Interviewer: The starting design is a 72-residue minibinder: PERPLTPEEFRALTAALEMYVFYFLDMYEDARDGFDLDDPADRPIVDREFRSYLKDIVALAEEIVRRAPPPA

Its target is a DUF2383 domain-containing protein from Arenibacter: MSARWLIAATYVSPTKANEMIHSNMENKSGPEIANRLYQVIQKNKASEEAYSKAANKVISANLKSHFQEIYTKRKRFDQTLTKEVSRIFPEPLPVAWKDNHIDLWIDIESIIRSSDDVTILNACLQGDRLAVREYNELLEKYSLPFEVYHAIRKHKMFIEVDLQKMSNRKVYNS

Predicted structure:
Amino acid sequence: MSARWLIAATYVSPTKANEMIHSNMENKSGPEIANRLYQVIQKNKASEEAYSKAANKVISANLKSHFQEIYTKRKRFDQTLTKEVSRIFPEPLPVAWKDNHIDLWIDIESIIRSSDDVTILNACLQGDRLAVREYNELLEKYSLPFEVYHAIRKHKMFIEVDLQKMSNRKVYNS
Amino acid sequence: PERPLTPEEFRALTAALEMYVFYFLDMYEDARDGFDLDDPADRPIVDREFRSYLKDIVALAEEIVRRAPPPA
């Protein structure tokens, strides 16, 4: 990693850039940030799989099509985030040594297997609302590498649009 | 009073501005491909993110201009 990468990796906003230049503040622990990002990657994979299963389970053709579109978008963003995190933190942290499974999406998958379309939709809405909340915390509390910051910010925007469409029940209106 | 940027700080902030512009255009392209910008569900959320990015770009550019190191 060159000095150019280090500068780009620490810059997230004009306010944060100014603070870093003037305070000589170190990032919070590099291992802590990397550990948090790999946990996000695991949650994103679980969400991606849940939407694939939801698309297969639901009966409404419009809802099935919408969930498949979400799945395709989530898969692309998950690949992008994984690529950027693994490039910047090439030695994976021991997240795999802990049983930090993503219980929310495991619970949502159980709901998908045994529920009707409306219940499945509401479970996915809840999961995505919590994902947006987690992304907001991540973007506000950590000095993320800029490529990761941008990927998360863009992914959050797409989730928020999906939430708006599902909350307005537009997927039932055609 | 606010001190001028060092030459190193000036290069860092101008590189950051370049990256903000690049990623704004990346986001813009993906939003045009992935959303219906005439859809009232999509437009307000996309507009908020565009405005937020543009505000960051403008703020950074104004800081660079205000604090540029003196000419050699």

How does the design sit?

Designer: All structures and binding effects here are computed rather than measured. The binder lays two helices along a helical stretch of the target. On the first, Met19, Tyr20 and Tyr23 gather around target Phe146, while Asp26 and Asp30 pair with target Lys154. The binder's loop residue Phe35 covers target Met157, Phe158 and Val161. On the second helix, Glu49, Ser52, Tyr53 and Asp56 surround target Arg153.

Interviewer: After Ile45→Thr and Leu60→Pro in the binder, does binding go down?

Designer: Yes, predicted binding goes down. Ile45 rests against target Glu160, Val161 and Gln164, whereas the mutant cannot be placed with confidence. Threonine offers less nonpolar surface and proline may break the second helix, so either could be responsible. The start remains the working design.

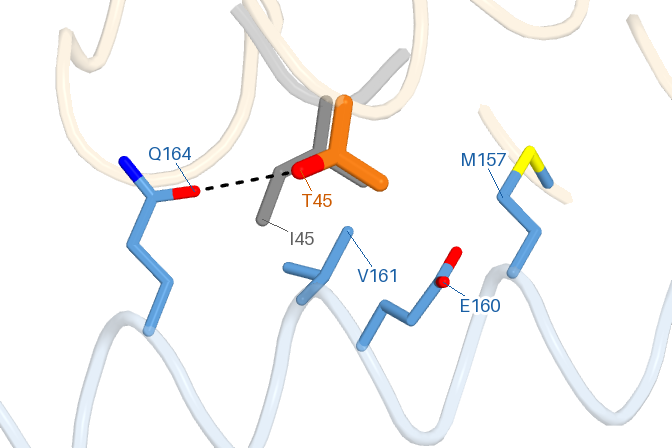
Binder Ile45→Thr, with the old side chain in gray, the new in orange, and target Met157, Glu160, Val161 and Gln164 in blue. Throughout, dashed lines are the polar contacts of just the one model drawn; the text goes by what most predictions agree on, which may be fewer bonds.

Interviewer: What is expected of Ala12→Gln with Glu49→His?

Designer: Binding is likely improved, and this becomes the working design. Glu49 pairs with target Arg153 but sits near the like charge of target Glu160. His49 instead hydrogen-bonds to that glutamate and lies against target Lys156 and Met157. Relieving repulsion may help, but Gln12 also makes a new contact with target Ala9, so the credit cannot be assigned.

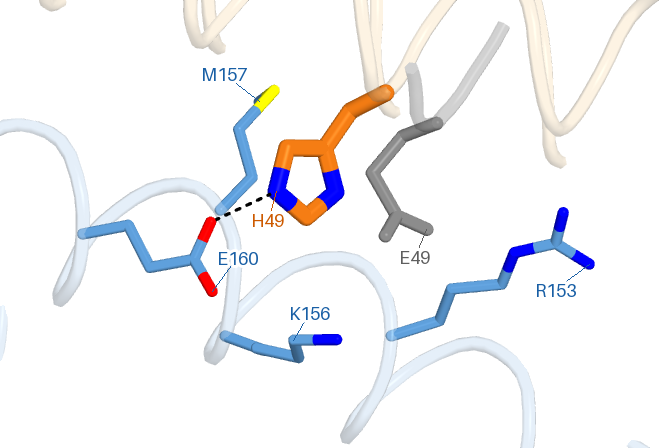
Binder Glu49→His with target Arg153, Lys156, Met157 and Glu160.

Interviewer: Does binding survive Ala41→Gln intact?

Designer: Yes, it is predicted to stay about the same. The loop alanine only grazes target Gln164 and Asn168, while glutamine reaches target Asn168 and Lys170. That fuller contact brings no evident advantage, so alanine stays.

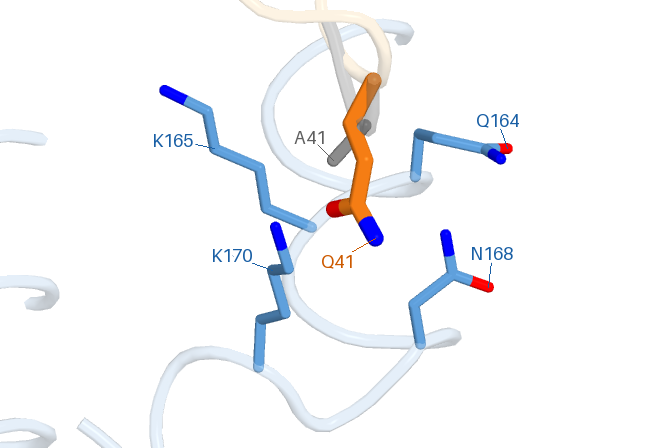
Binder Ala41→Gln with target Gln164, Lys165, Asn168 and Lys170.

Interviewer: Does Leu60→Lys sacrifice binding strength?

Designer: Yes, modelled strength falls, and leucine stays. Neither residue keeps a contact with the target, yet the binder moves. Leucine may support the binder's own fold, which would also fit the earlier proline mutant.

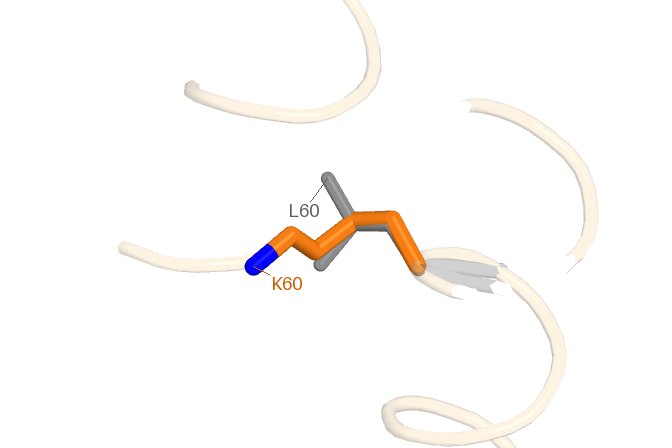
Binder Leu60→Lys, with the old binder overlaid on the new placement and no target residue near enough to draw.

Interviewer: With Leu5→Met and Tyr53→Phe, does binding drop?

Designer: Yes, it is predicted to drop, so neither is kept. Binder position 5 has no lasting target contact either way. Phe53 still leans on target His150 and Arg153, but lacks the hydroxyl that hydrogen-bonds to that histidine. This is a plausible cause, though the binder also moves and the substitution is not isolated.

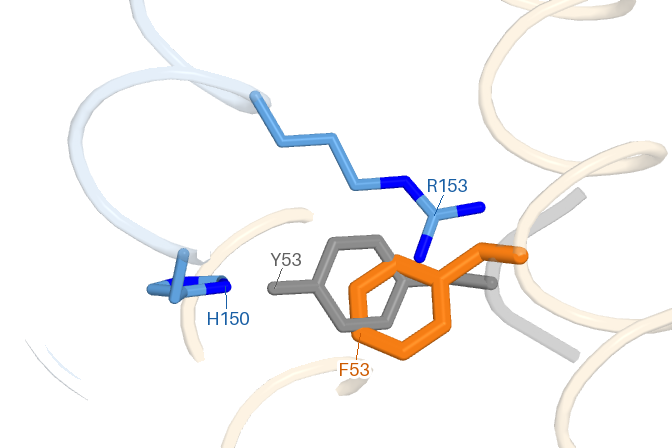
Binder Tyr53→Phe with target His150 and Arg153.

Interviewer: How should Gln12→Arg, Met27→Leu, Arg51→Ala and Asp56→Ile together compare with the working design?

Designer: Binding is likely impaired, and the set is dropped. Arg12 loses the contact with target Ala9, and Ile56 cannot form the salt bridge to target Arg153. Leu27 keeps methionine's contacts with target Lys154 and Met157, while binder position 51 stays unengaged. No single cause can be picked out.

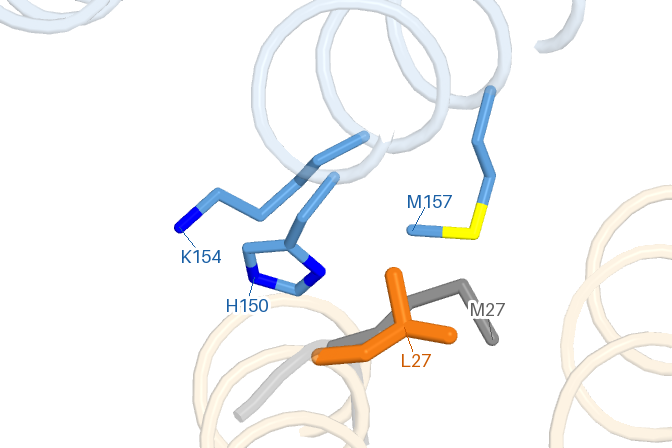
Binder Met27→Leu with target His150, Lys154 and Met157.

Interviewer: Does binding hold up under Leu13→Met?

Designer: Yes, it is computed to hold level, and leucine stays. Neither side chain engages the target consistently. As the binder resettles, its Tyr20 trades contact with target His150 for a hydrogen bond to the backbone of target Ser13, and gains and losses appear to balance.

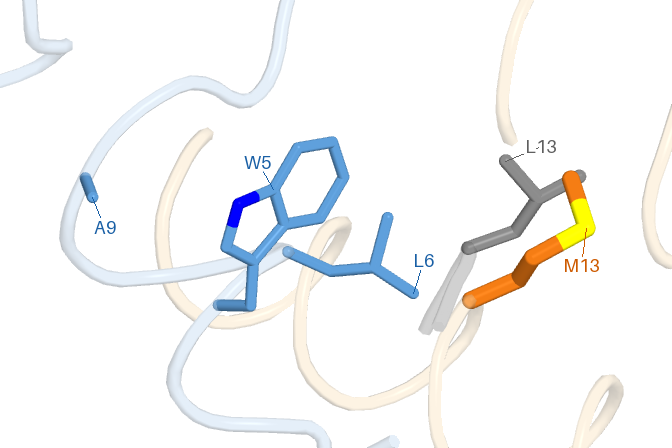
Binder Leu13→Met with target Trp5, Leu6 and Ala9.

Interviewer: Do Glu9→Pro, Tyr23→Thr, Phe35→Leu and Ala41→Lys cost any strength?

Designer: No, predicted strength is preserved, although the binder docks differently. Thr23 gives up tyrosine's contacts with target Phe146 and Glu147 but hydrogen-bonds to target His150. Leu35 leaves target Phe158 and lies against target Val161, Gln164 and Lys165. Lys41 adds a backbone hydrogen bond to target Gln164, and binder position 9 remains uninvolved. None is carried forward.

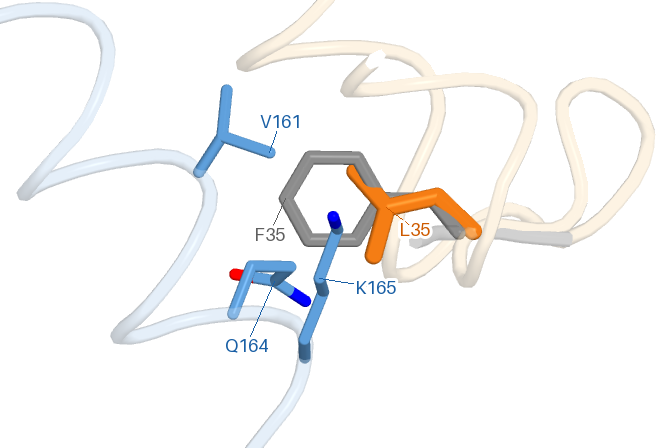
Binder Phe35→Leu with target Val161, Gln164 and Lys165, the old binder overlaid on the new placement.

Interviewer: After Asp42→Tyr, does binding go down?

Designer: No, predicted binding goes up instead, and Tyr42 joins the working design. Aspartate touches target Val161 and forms a salt bridge with target Lys165. Tyrosine gives up the charge pairing but spreads across both residues and target Gln164. Its ring probably suits the valine and the hydrocarbon stems of those polar neighbours.

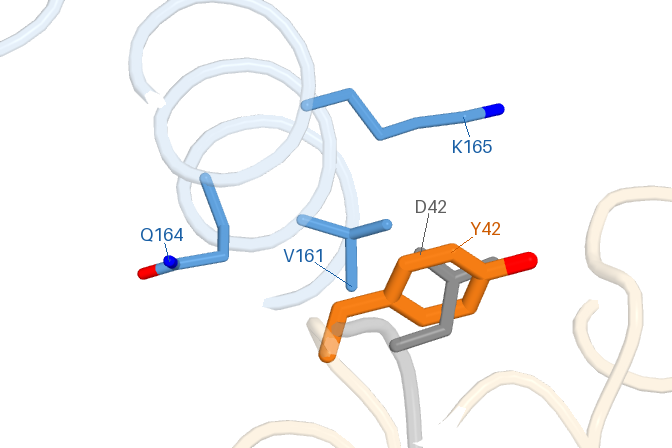
Binder Asp42→Tyr with target Val161, Gln164 and Lys165.

Interviewer: What is the expected outcome of Asp30→Leu?

Designer: Binding is likely impaired by a wide margin, so aspartate stays. Leucine still touches target Lys154 and Phe158, but the salt bridge to the lysine disappears and the binder moves. This suggests that the charge matters here, and that nonpolar contact cannot replace it.

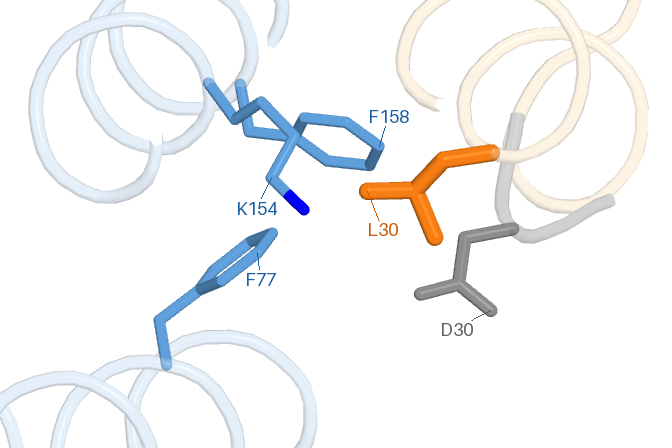
Binder Asp30→Leu with target Phe77, Lys154 and Phe158.

Interviewer: Does binding survive Asp56→Arg?

Designer: Yes, it is predicted to remain comparable. The salt bridge to target Arg153 goes, and arginine merely brushes target Tyr11. That bridge seems dispensable, perhaps because other contacts compensate, such as binder Met27 reaching the same arginine. The working design is unchanged.

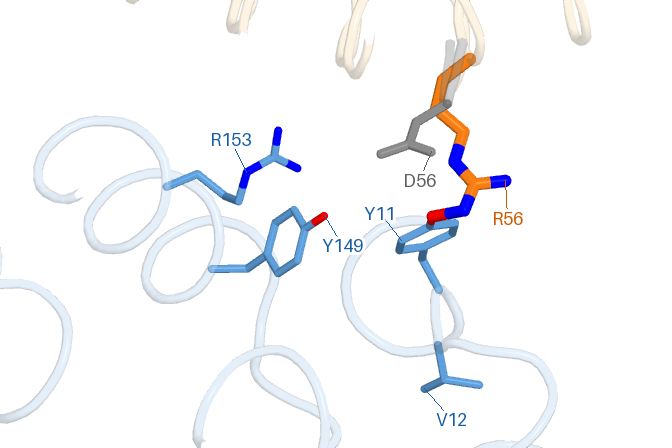
Binder Asp56→Arg with target Tyr11, Val12, Tyr149 and Arg153.

Interviewer: Does Asp26→Trp sacrifice strength?

Designer: Yes, computed strength declines, and aspartate is retained. Its salt bridge with target Lys154 gives way to a glancing touch on target Leu6, and the binder repositions. That lysine again seems to favor an acidic partner, although tryptophan's bulk may contribute.

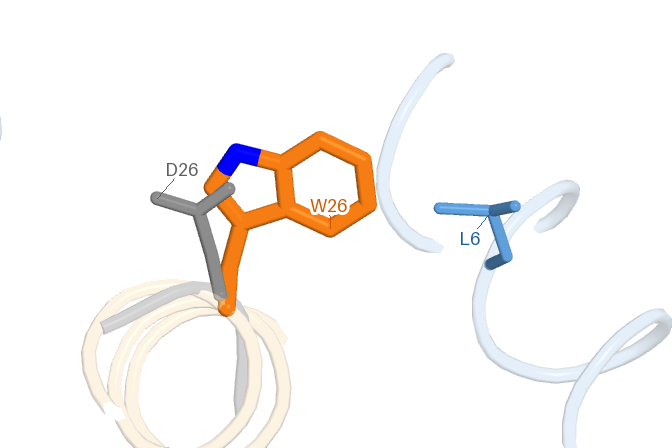
Binder Asp26→Trp with target Leu6, the old binder overlaid on the new placement.

Interviewer: With Phe10→Tyr, Tyr20→Val, Phe35→Val and Ser52→Ala, does binding fall?

Designer: No, it is predicted to rise, and all four enter the working design. Val20 keeps target Phe146 while releasing target His150, and Val35 still covers target Phe158 and Val161. Ala52 rests against target Arg153 where serine makes hydrogen bonds, and binder position 10 stays out of steady contact. Elsewhere, binder Asp26 gains a hydrogen bond to target His150, while binder Asp56 loses its salt bridge. Smaller side chains may let the helices seat better, but the gain belongs to the set.

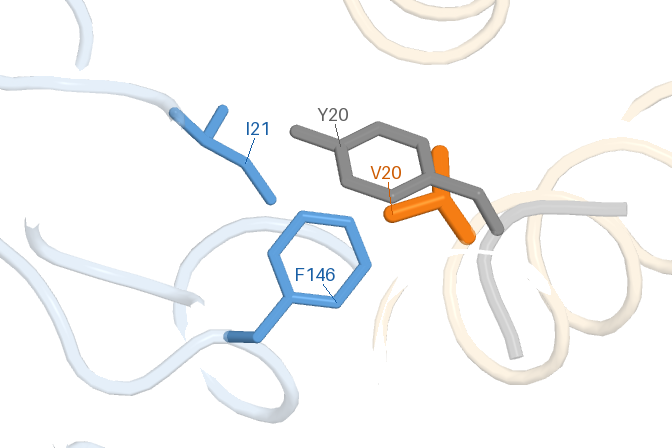
Binder Tyr20→Val with target Ile21 and Phe146, the old binder overlaid on the new placement.

Interviewer: What is expected from Val20→Ser, Ala31→Leu, Tyr42→Glu and Asp56→Pro?

Designer: Binding is likely much weaker, and none is kept. Binder positions 19, 20 and 53 all lose contact with target Phe146. Glu42 lacks tyrosine's contact with target Gln164, while Leu31 still meets target Met157. Pro56 loses only a faint touch on target Phe146, but could distort the second helix. Both that distortion and uncovering the phenylalanine are plausible causes.

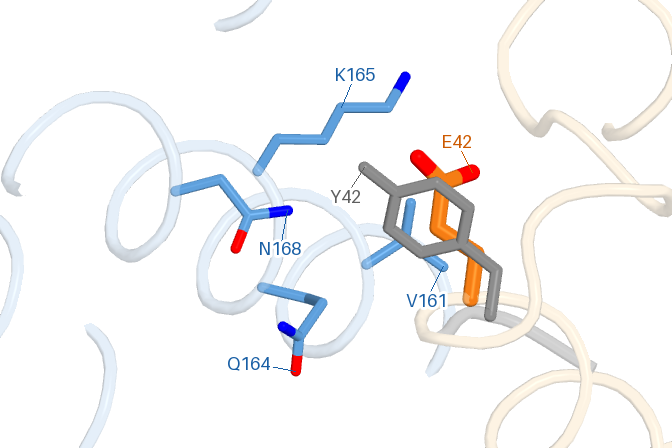
Binder Tyr42→Glu with target Val161, Gln164, Lys165 and Asn168.

Interviewer: Does binding come through Leu25→Tyr, Tyr42→Asp, His49→Glu and Phe50→Leu intact?

Designer: Yes, modelled binding is about level, so the working design stands. Asp42 trades the ring's broad contact for a salt bridge to target Lys165. Glu49 pairs with target Arg153 and Lys156, but faces target Glu160 without histidine's hydrogen bond. Binder positions 25 and 50 have no stable target contact before or after. The contacts do not settle why undoing two adopted substitutions costs nothing evident here.

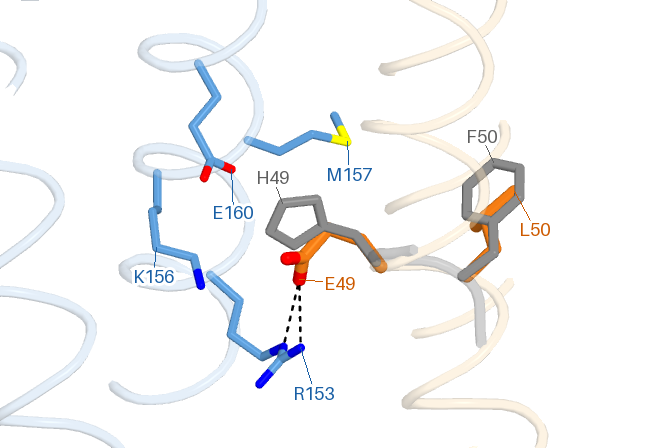
Binder His49→Glu and Phe50→Leu with target Arg153, Lys156, Met157 and Glu160, the old binder overlaid on the new placement.

Interviewer: Do Met19→Trp, Val20→Glu, Tyr23→His and His49→Gln sacrifice strength?

Designer: Yes, the predicted loss is large, and the mutant is set aside. Trp19 and His23 still touch target Phe146, but Glu20 leaves it to pair with target Arg153. Gln49 loses the hydrogen bond to target Glu160 and the contact with target Lys156. Binder Met27, Ala31 and Ala52 also lose packing. New polar links apparently fail to offset these losses, though no substitution can be blamed alone.

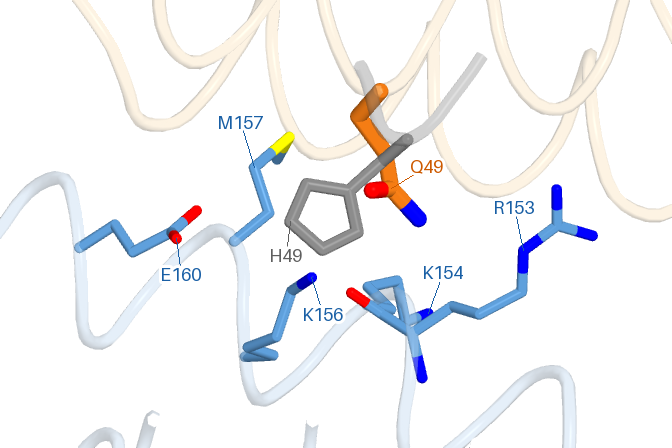
Binder His49→Gln with target Arg153, Lys154, Lys156, Met157 and Glu160.

Interviewer: After Ala16→Met and Met27→Leu, does binding go down?

Designer: No, it is predicted to stay level. Met16 reaches target Ile7 and Ala8, which alanine does not. Leu27 keeps target Lys154 and Met157 but loses target Arg153. The effects may cancel, and neither substitution is adopted.

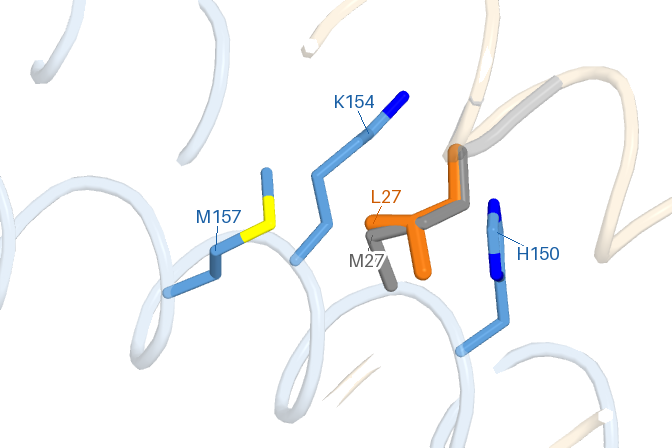
Binder Met27→Leu with target His150, Lys154 and Met157, the old binder overlaid on the new placement.

Interviewer: Which design comes out best overall?

Designer: The one carrying Phe10→Tyr, Ala12→Gln, Tyr20→Val, Phe35→Val, Asp42→Tyr, Glu49→His and Ser52→Ala. It is predicted to bind far better than the start, with a confidently modelled interface. Its sequence is: PERPLTPEEYRQLTAALEMVVFYFLDMYEDARDGVDLDDPAYRPIVDRHFRAYLKDIVALAEEIVRRAPPPA

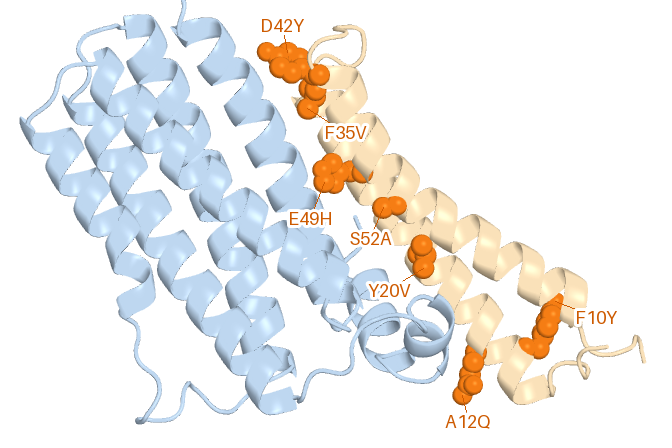
The whole final complex, with the target in pale blue, the binder in pale orange and side chains that differ from the start as orange spheres.

Interviewer: What does this target want from a binder?

Designer: The predictions favor acids at binder positions 26 and 30, facing target Lys154. Around them they favor nonpolar cover: Met19, Val20 and Tyr23 on target Phe146, methionine or leucine at 27 on target Met157, and Val35 on target Phe158 and Val161.

On the second helix, they favor Tyr42 and Ile45 over target Val161 and Gln164, His49 between target Arg153 and Glu160, a small residue at 52, and Tyr53 hydrogen-bonded to target His150. Many of these preferences come from grouped substitutions, and acids at 42 and 49 do comparably in one combination.

The predictions argue against replacing the acids at 26 and 30 with hydrophobic residues, or Leu60 with lysine. More tentatively, they argue against serine or glutamate at 20 and proline within the second helix.